A phenylalanine flanked by leucines marks one end of a largely helical site on the target, a BLUF (sensors of blue light using FAD) protein from Maribacter. From there the surface runs past threonines, serines and a glutamine to a cluster of charged side chains.

Target sequence: MKTVLYISEALHTFTAQELKELSFSSTLKNKAKGISGYLYYKDKHFLQYVEGDEQYINELINTIKTDPRHRFIMAIEENSLDDRRFPDWGMKSIAEVMFNNSVVETTIIKTLTLFKENNLTLSASSKSQLFRLMDELSVSVQA

Starting minibinder: STIDDLRDLIEELRSSATIARSIAERVKAEGASDKAQRRAALRLKSIEAQISILEEALRKLQQ

Folding the sequences together gives this model.
């Protein structure tokens, strides 16, 4: 199963209502294609994690990259996931403020942005560790 | 600077790791549920992973 961790910057500040509508619309489209994941937004930055069939994931990433509402920063991918981390996408991905979990998402966004902006190559070990951070997030959302 | 910002974040995470390690040791010593022990261990491993990733970034910026 393919997984992608995707970081972008919104071109305007999204309101809570806009985020709710985006999350709902994305959940419906992704569910129809067997795509699950996690959506985070803070300070005009999106973190999106998606898991599913490689063909549908590739189509989704291409659509996201061409969306003019945000600027793509960076994505990393793996093709080794056996079981979904976020089988119940929509309801858990709307969390705008998760006081216990902002550190993980912030670290991921800052790290990938820093690597992209400085033209640094992310090691295979660090890429694997970034995906393992999604294990903690998945446990937190299920609690 | 970027390097100073990374160092500051790493130090914050190191402080958090010390607290998380103490919690993981305490829940194990007190015989807390398997679930509580796994969550404490996962929290510590998550902080350690974040430090490792940021240390790679710091090293590469200084090359």
């Amino acid at each position: 199963m393919k997984t992608v961790l995707y970081i972008s910057e919104a071109l305007h500040t999204f309101t809570a209502q806009e985020l709710k509508e985006l999350s709902f619309s994305s959940t419906l489209k992704n569910k129809a294609k067997g795509i699950s994941g996690y959506l985070y937004y803070k300070d005009k930055h999106f973190l999106q994690y998606v898991e599913g069939d490689e063909q549908y994931i590739n189509e989704l990433i291409n659509t996201i990259k061409t969306d003019p509402r945000h600027r793509f920063i960076m994505a990393i991918e793996e093709n080794s996931l056996d079981d979904r981390r976020f089988p119940d996408w929509g309801m858990k991905s709307i969390a705008e403020v998760m006081f216990n979990n902002s550190v993980v998402e912030t670290t991921i966004i800052k790290t990938l942005t820093l690597f992209k902006e400085n033209n640094l190559t992310l090691s295979a070990s660090s890429k694997s560790q970034l995906f393992r951070l999604m294990d903690e997030l998945s446990v937190s959302v299920q609690a | 600077s970027t390097i100073d910002d990374l160092r500051d974040l790493i130090e914050e995470l190191r402080s958090s790791a010390t607290i998380a390690r103490s919690i993981a040791e305490r829940v194990k010593a007190e015989g807390a549920s398997d679930k509580a022990q796994r969550r404490a261990a996962l929290r510590l491993k998550s902080i350690e992973a974040q430090i490792s990733i940021l240390e790679e970034a710091l090293r590469k910026l200084q090359q």

Every structure and outcome described here reflects a computed picture of the interface, and none comes from an experiment. The binder has 63 residues, so all residues numbered above 100 belong to the target. Its second helix lies along the site, from the target's E136 and V139 to the phenylalanine, F115, while its first helix reaches neighboring L114. Each candidate makes one or more swaps in the parent sequence, meaning the best design so far, and is compared with it.

The first candidate is Q50T/K60F/L61Y. In the parent, Q50 lies against V104, T107 and L133 and hydrogen-bonds to T107; K60 rests on L120 and bonds to the T121 backbone; L61 meets L114, N118 and L120. The modelled interface deteriorates sharply, and the binder can no longer be placed with confidence. Lost hydrogen bonds or added aromatic bulk could be responsible, but the swaps cannot be judged separately.

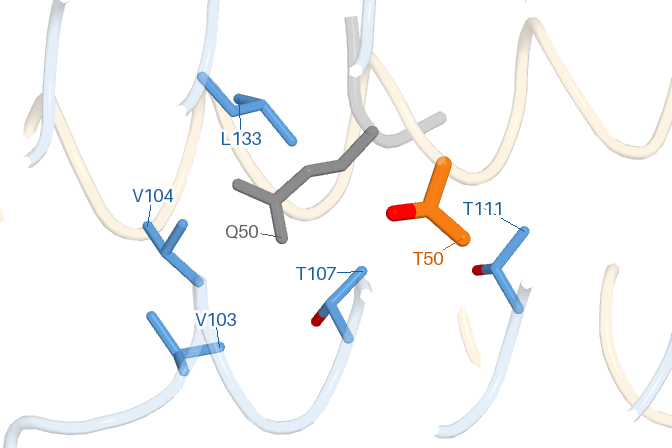
Q50T near target V104, T107 and L133, with the old side chain gray, the new one orange and target residues blue. In every panel, a dashed line is a polar contact in that particular model; some don't hold up in repeat predictions, and the text doesn't count them.

I53Y replaces an isoleucine that sits among T111, S126, Q129 and L130 in the middle of the site. This candidate is predicted to bind far worse. No reliable pose emerges, which suggests that a tyrosine ring is too large for the space between the helices.

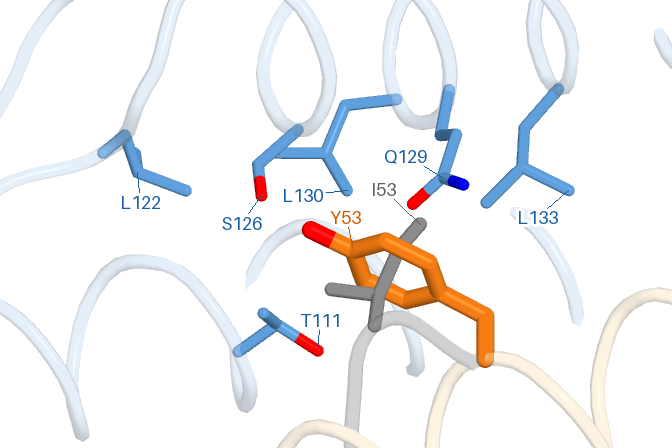
I53Y among target T111, S126, Q129 and L130.

On the binder's first helix, L6V shortens a leucine that touches L114. The calculation is essentially indifferent, and the parent sequence is kept. Valine only grazes L114, and the binder's E56 stops packing against S123, so neither contact seems decisive.

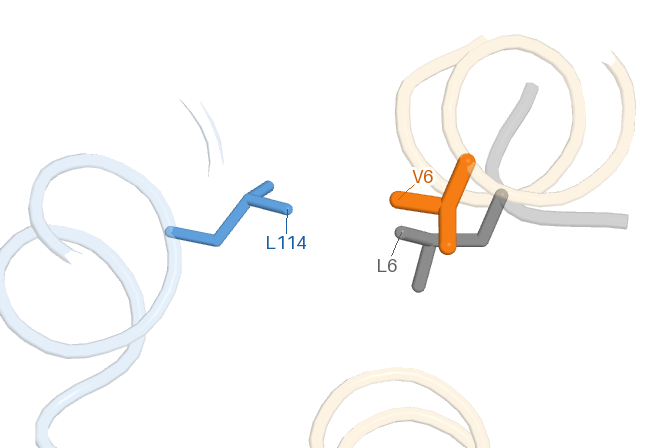
L6V beside target L114.

L42K puts a positive charge where leucine lies against E136 and V139. The modelled interaction gets weaker. Lysine still touches E136, but forms no salt bridge and loses V139. A nearby acid apparently does not compensate for giving up a nonpolar contact.

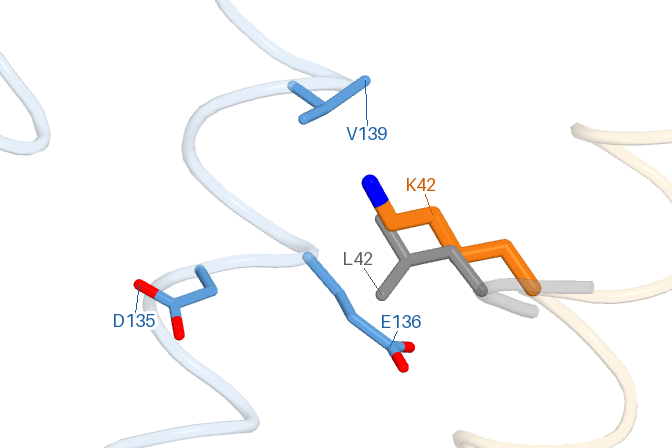
L42K with target D135, E136 and V139.

Near the binder's C terminus, L61V trims the side chain that meets L114, N118 and L120. Predicted binding is about the same, and the swap is not adopted. Valine keeps L114 and N118 but loses L120. Elsewhere, gains such as K60 against F115 may offset losses such as E56 against that same ring.

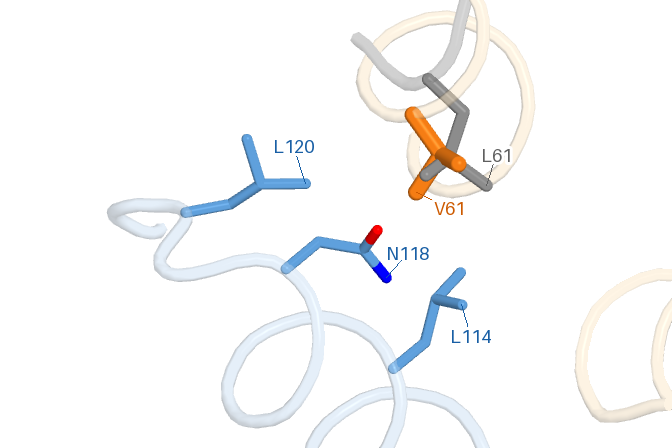
L61V with target L114, N118 and L120.

Q50N/I53Y/E56N alters the glutamine bonded to T107, the isoleucine between T111 and L130, and a glutamate that touches F115 and hydrogen-bonds to S123 and S126. The calculation strongly disfavors this combination and finds no dependable pose. I53Y did as much alone, so little can be learned about either asparagine.

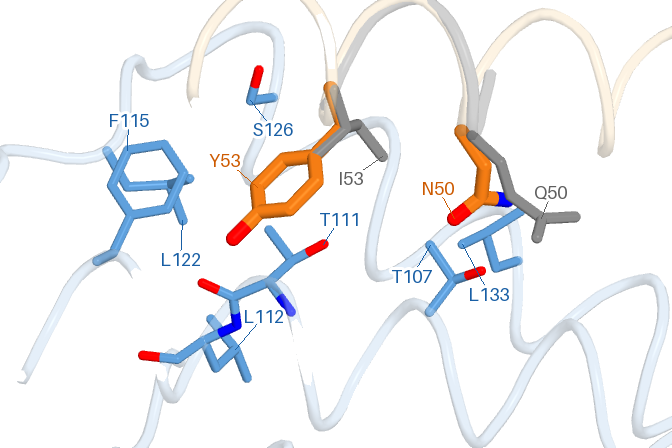
I53Y and Q50N, laid onto the earlier design's pose, near target T107, T111, F115 and L133.

A49H enlarges an alanine that rests against Q129. The swap is predicted to impair binding. Histidine leaves Q129 to touch R132 and hydrogen-bond to E136, while E56 loses its packing against S123. The larger ring may disturb how the helix sits, at a cost that the new hydrogen bond does not cover.

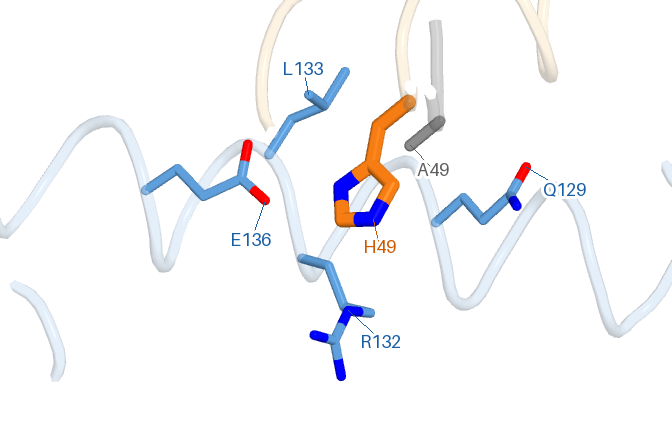
A49H with target Q129, R132, L133 and E136.

A57L enlarges another alanine, this one in contact with F115. The modelled interface improves, and the candidate becomes the parent sequence. Leucine reaches T111 and L114 as well as F115, and the binder's T2 now also touches L114. The likely gain is the burial of nonpolar surface that a methyl group leaves uncovered.

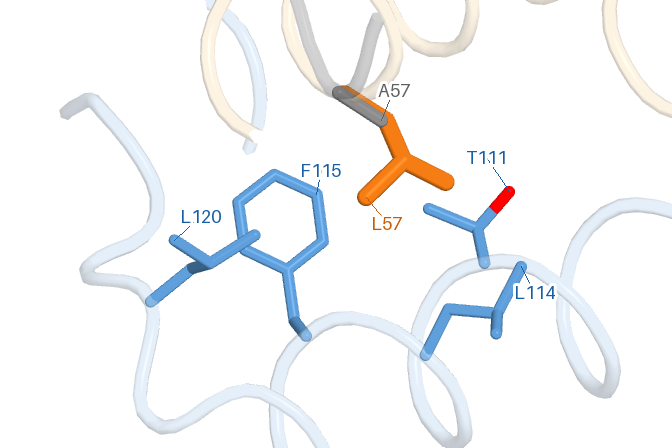
A57L with target T111, L114, F115 and L120.

L57I exchanges that leucine, lying against T111, L114 and F115, for its isomer. Binding is predicted to be much worse. Isoleucine touches the same residues, but T2 and L6 lose L114, and Q50 loses V104. Branching at the β-carbon, next to the backbone, may shift the binder, although the local contacts do not explain so large an effect.

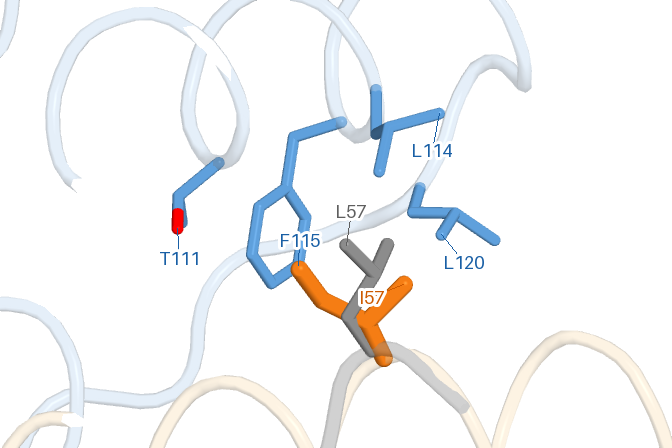
L57I with target T111, L114, F115 and L120.

In L42R/L54A/E56Y, the residues replaced are a leucine against D135, E136 and V139, a leucine against T107, and the glutamate bonded to S123 and S126. The modelled interaction becomes far weaker, with no trustworthy placement of the binder. Nonpolar packing and hydrogen bonding are plausibly both disrupted, but no single swap can be blamed.

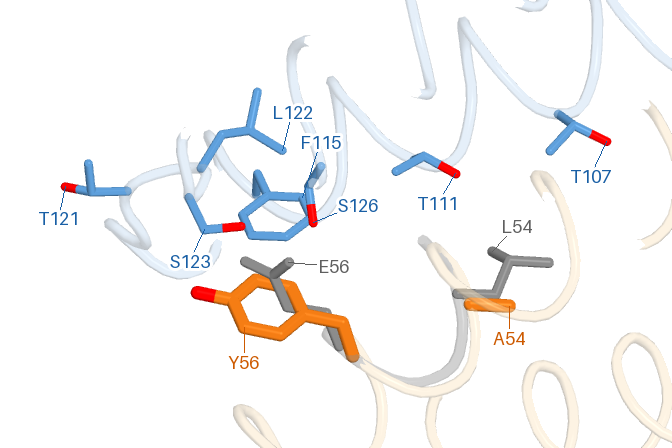
E56Y and L54A near target T107, F115, S123 and S126.

E56F changes only the glutamate, which lies against F115 and bonds to S126 and to both the side chain and backbone of S123. The calculation disfavors it. Phenylalanine keeps the F115 contact but cannot make those bonds. The binder's A49 and S52 also lose Q129, and I53 loses S126, though L13 gains V103. Even beside an aromatic ring, this position seems to call for a hydrogen-bond acceptor.

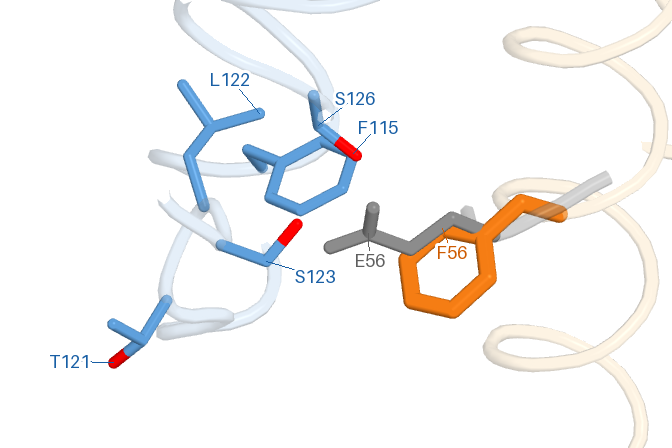
E56F with target F115, S123 and S126.

I53H brings an imidazole into the space isoleucine occupies among T111, S126, Q129 and L130. A large deterioration of the modelled interface follows, leaving the pose uncertain. Taken with tyrosine, histidine suggests that this recess accommodates rigid rings with polar atoms poorly.

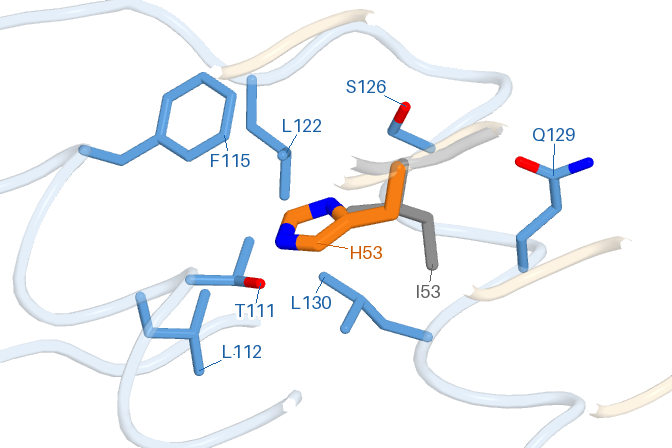
I53H, laid onto the earlier design's pose, among target T111, S126, Q129 and L130.

Q50S shortens the glutamine that spans V104, T107 and L133. It is predicted to impair binding severely. Serine touches only T107, without the hydrogen bond, and the losses spread: S46 no longer bonds to E136, and A49 and S52 let go of Q129. Glutamine's reach probably helps seat this whole stretch of helix, consistent with the earlier candidates carrying the shorter threonine and asparagine.

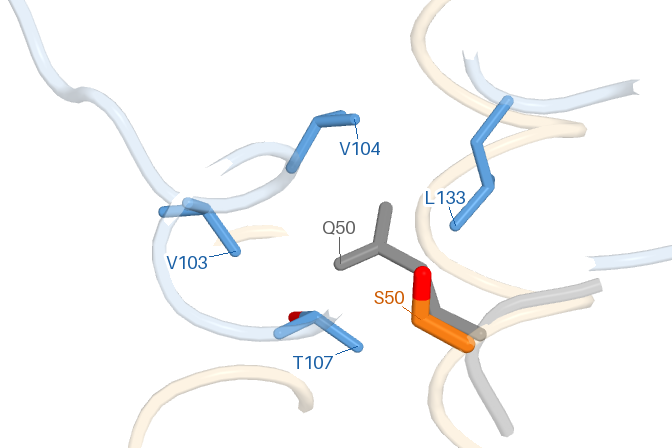
Q50S with target V103, V104, T107 and L133.

S46N/E56D/L57F changes the serine bonded to E136, the glutamate bonded to S123 and S126, and the leucine covering T111, L114 and F115. The candidate is heavily disfavored by the calculation, and its contacts cannot be assigned reliably. Aspartate may fall short of the target's serines, and phenylalanine may crowd F115, but none of these swaps is tested alone.

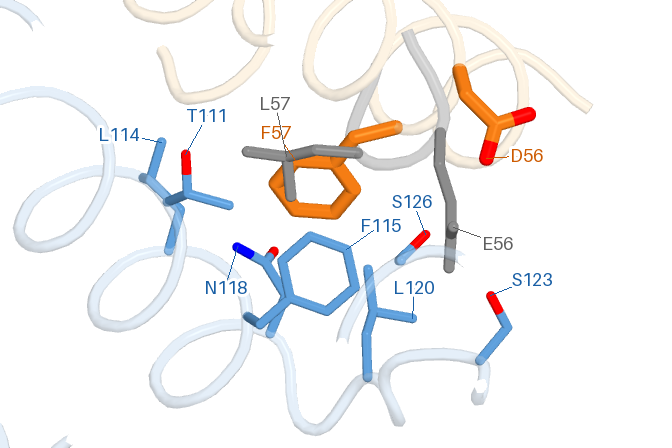
L57F and E56D near target L114, F115, S123 and S126.

T2V/A49D/I53V involves a threonine touching L114, the alanine against Q129, and the isoleucine among T111, S126, Q129 and L130. This candidate is predicted to bind better, and all its swaps join A57L in the parent sequence. Both valines keep their predecessors' partners, although L57 loses T111. D49 stays against Q129, hydrogen-bonds to it and forms a salt bridge with R132. These new polar interactions are an attractive explanation, but their share cannot be separated from that of the valines.

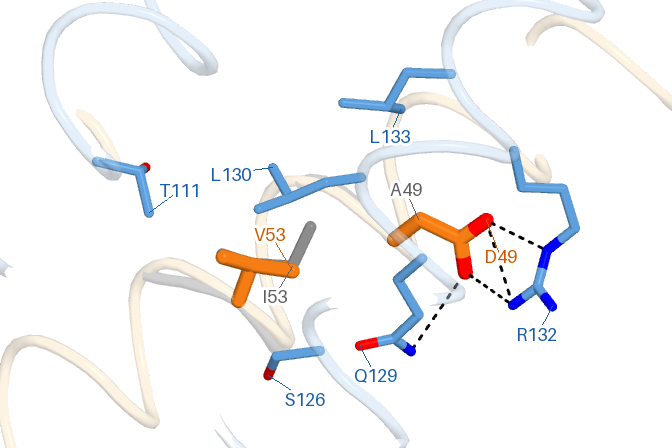
I53V and A49D with target T111, Q129, L130 and R132.

E55Q neutralizes a glutamate on the second helix that has no persistent contact with the target. The modelled interaction is practically unchanged, so E55 stays. Glutamine likewise finds no lasting partner, and the charge here appears to matter little.

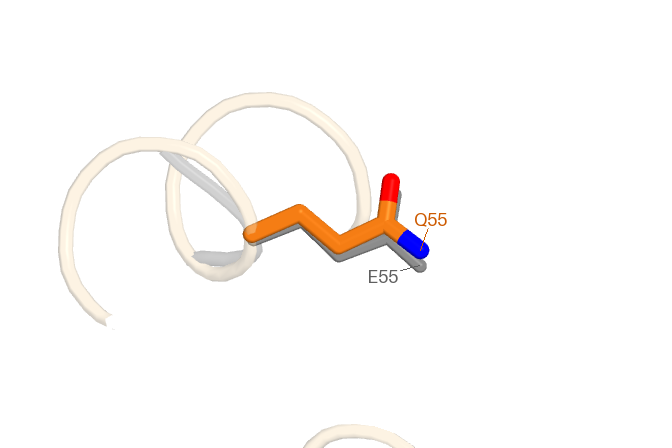
E55Q, with no target residue close enough to be drawn.

L6K/L42I/L57V replaces leucines across the interface: L6 against K110 and L114, L42 against D135, E136 and V139, and L57 against L114 and F115. The modelled interface deteriorates. K6 loses L114 and sits near the like charge of K110, while I42 loses V139. V57 keeps its partners and adds T111, and the binder's K45 comes against R132. Repulsion, lost packing and β-branching at position 57 could each contribute.

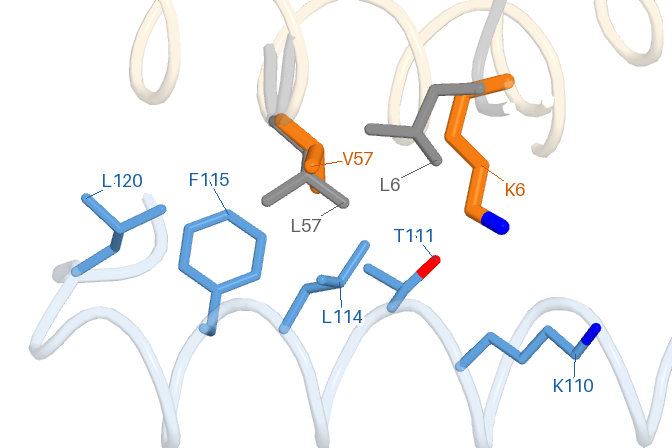
L57V and L6K with target K110, T111, L114 and F115.

L9Q/L42V/E56R changes a leucine that only brushes T107 and K110, the leucine against D135, E136 and V139, and the glutamate bonded to S123 and S126. Together the swaps are predicted to impair binding. Q9 hydrogen-bonds to T107 and K110, and V42 retains the leucine's partners. R56 bonds to S126 and Q129 but leaves S123 and F115; nearby, K60 loses its bond to T121, L61 loses L120 and V53 loses S126. A looser hold on the target's loop may outweigh the new bonds, though the arginine's effect is not isolated.

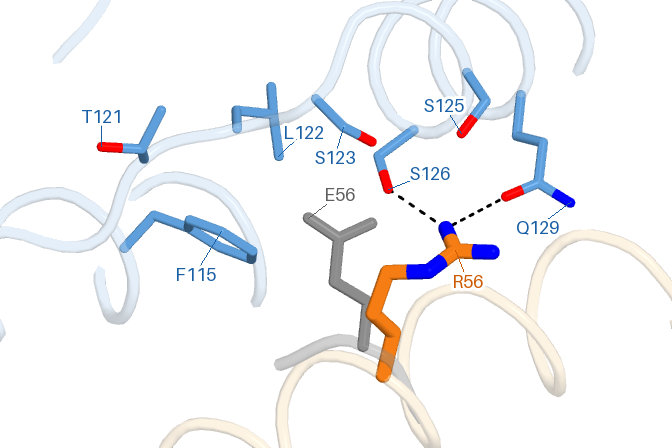
E56R with target F115, T121, S123, S126 and Q129.

The best design overall carries T2V/A49D/I53V/A57L. It is predicted to bind far better than the starting sequence, and its interface is modelled with confidence.

Final sequence: SVIDDLRDLIEELRSSATIARSIAERVKAEGASDKAQRRAALRLKSIEDQISVLEELLRKLQQ

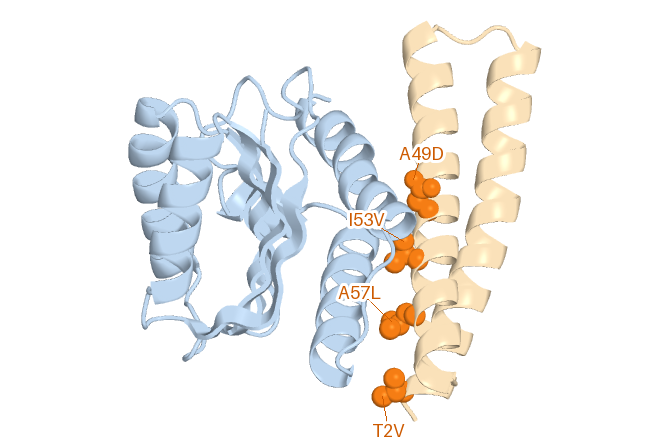
The final complex, with the target pale blue, the binder pale orange and side chains that differ from the start as orange spheres.

Against this target, the predictions favor a helix that combines closely fitted aliphatic side chains with polar ones of the proper reach. Leucine at binder position 57, covering the target's L114 and F115, is the one improvement traceable to a single swap. Position 53 suits valine or isoleucine in the recess by T111 and L130, and position 42 suits leucine reaching V139. The main polar anchors appear to be glutamine at 50, spanning V104, T107 and L133, and glutamate at 56, bonded to S123 and S126. Aspartate at 49 complements Q129 and R132, though it is favored only as part of a combination with valines at 2 and 53. The binder's R43 and S46 engage E136, S52 engages Q129 and K60 holds the loop at T121, but their individual worth is untested.

The predictions argue against rings at 53, histidine at 49, serine at 50, phenylalanine at 56, isoleucine at 57 and lysine at 42, and less certainly against a positive charge beside the target's K110. There is more latitude at the margins, where valine at 6 or 61 and glutamine at 55 make little computed difference. Added hydrogen bonds are not enough by themselves: the favored candidates gain contacts while leaving the existing polar anchors in place.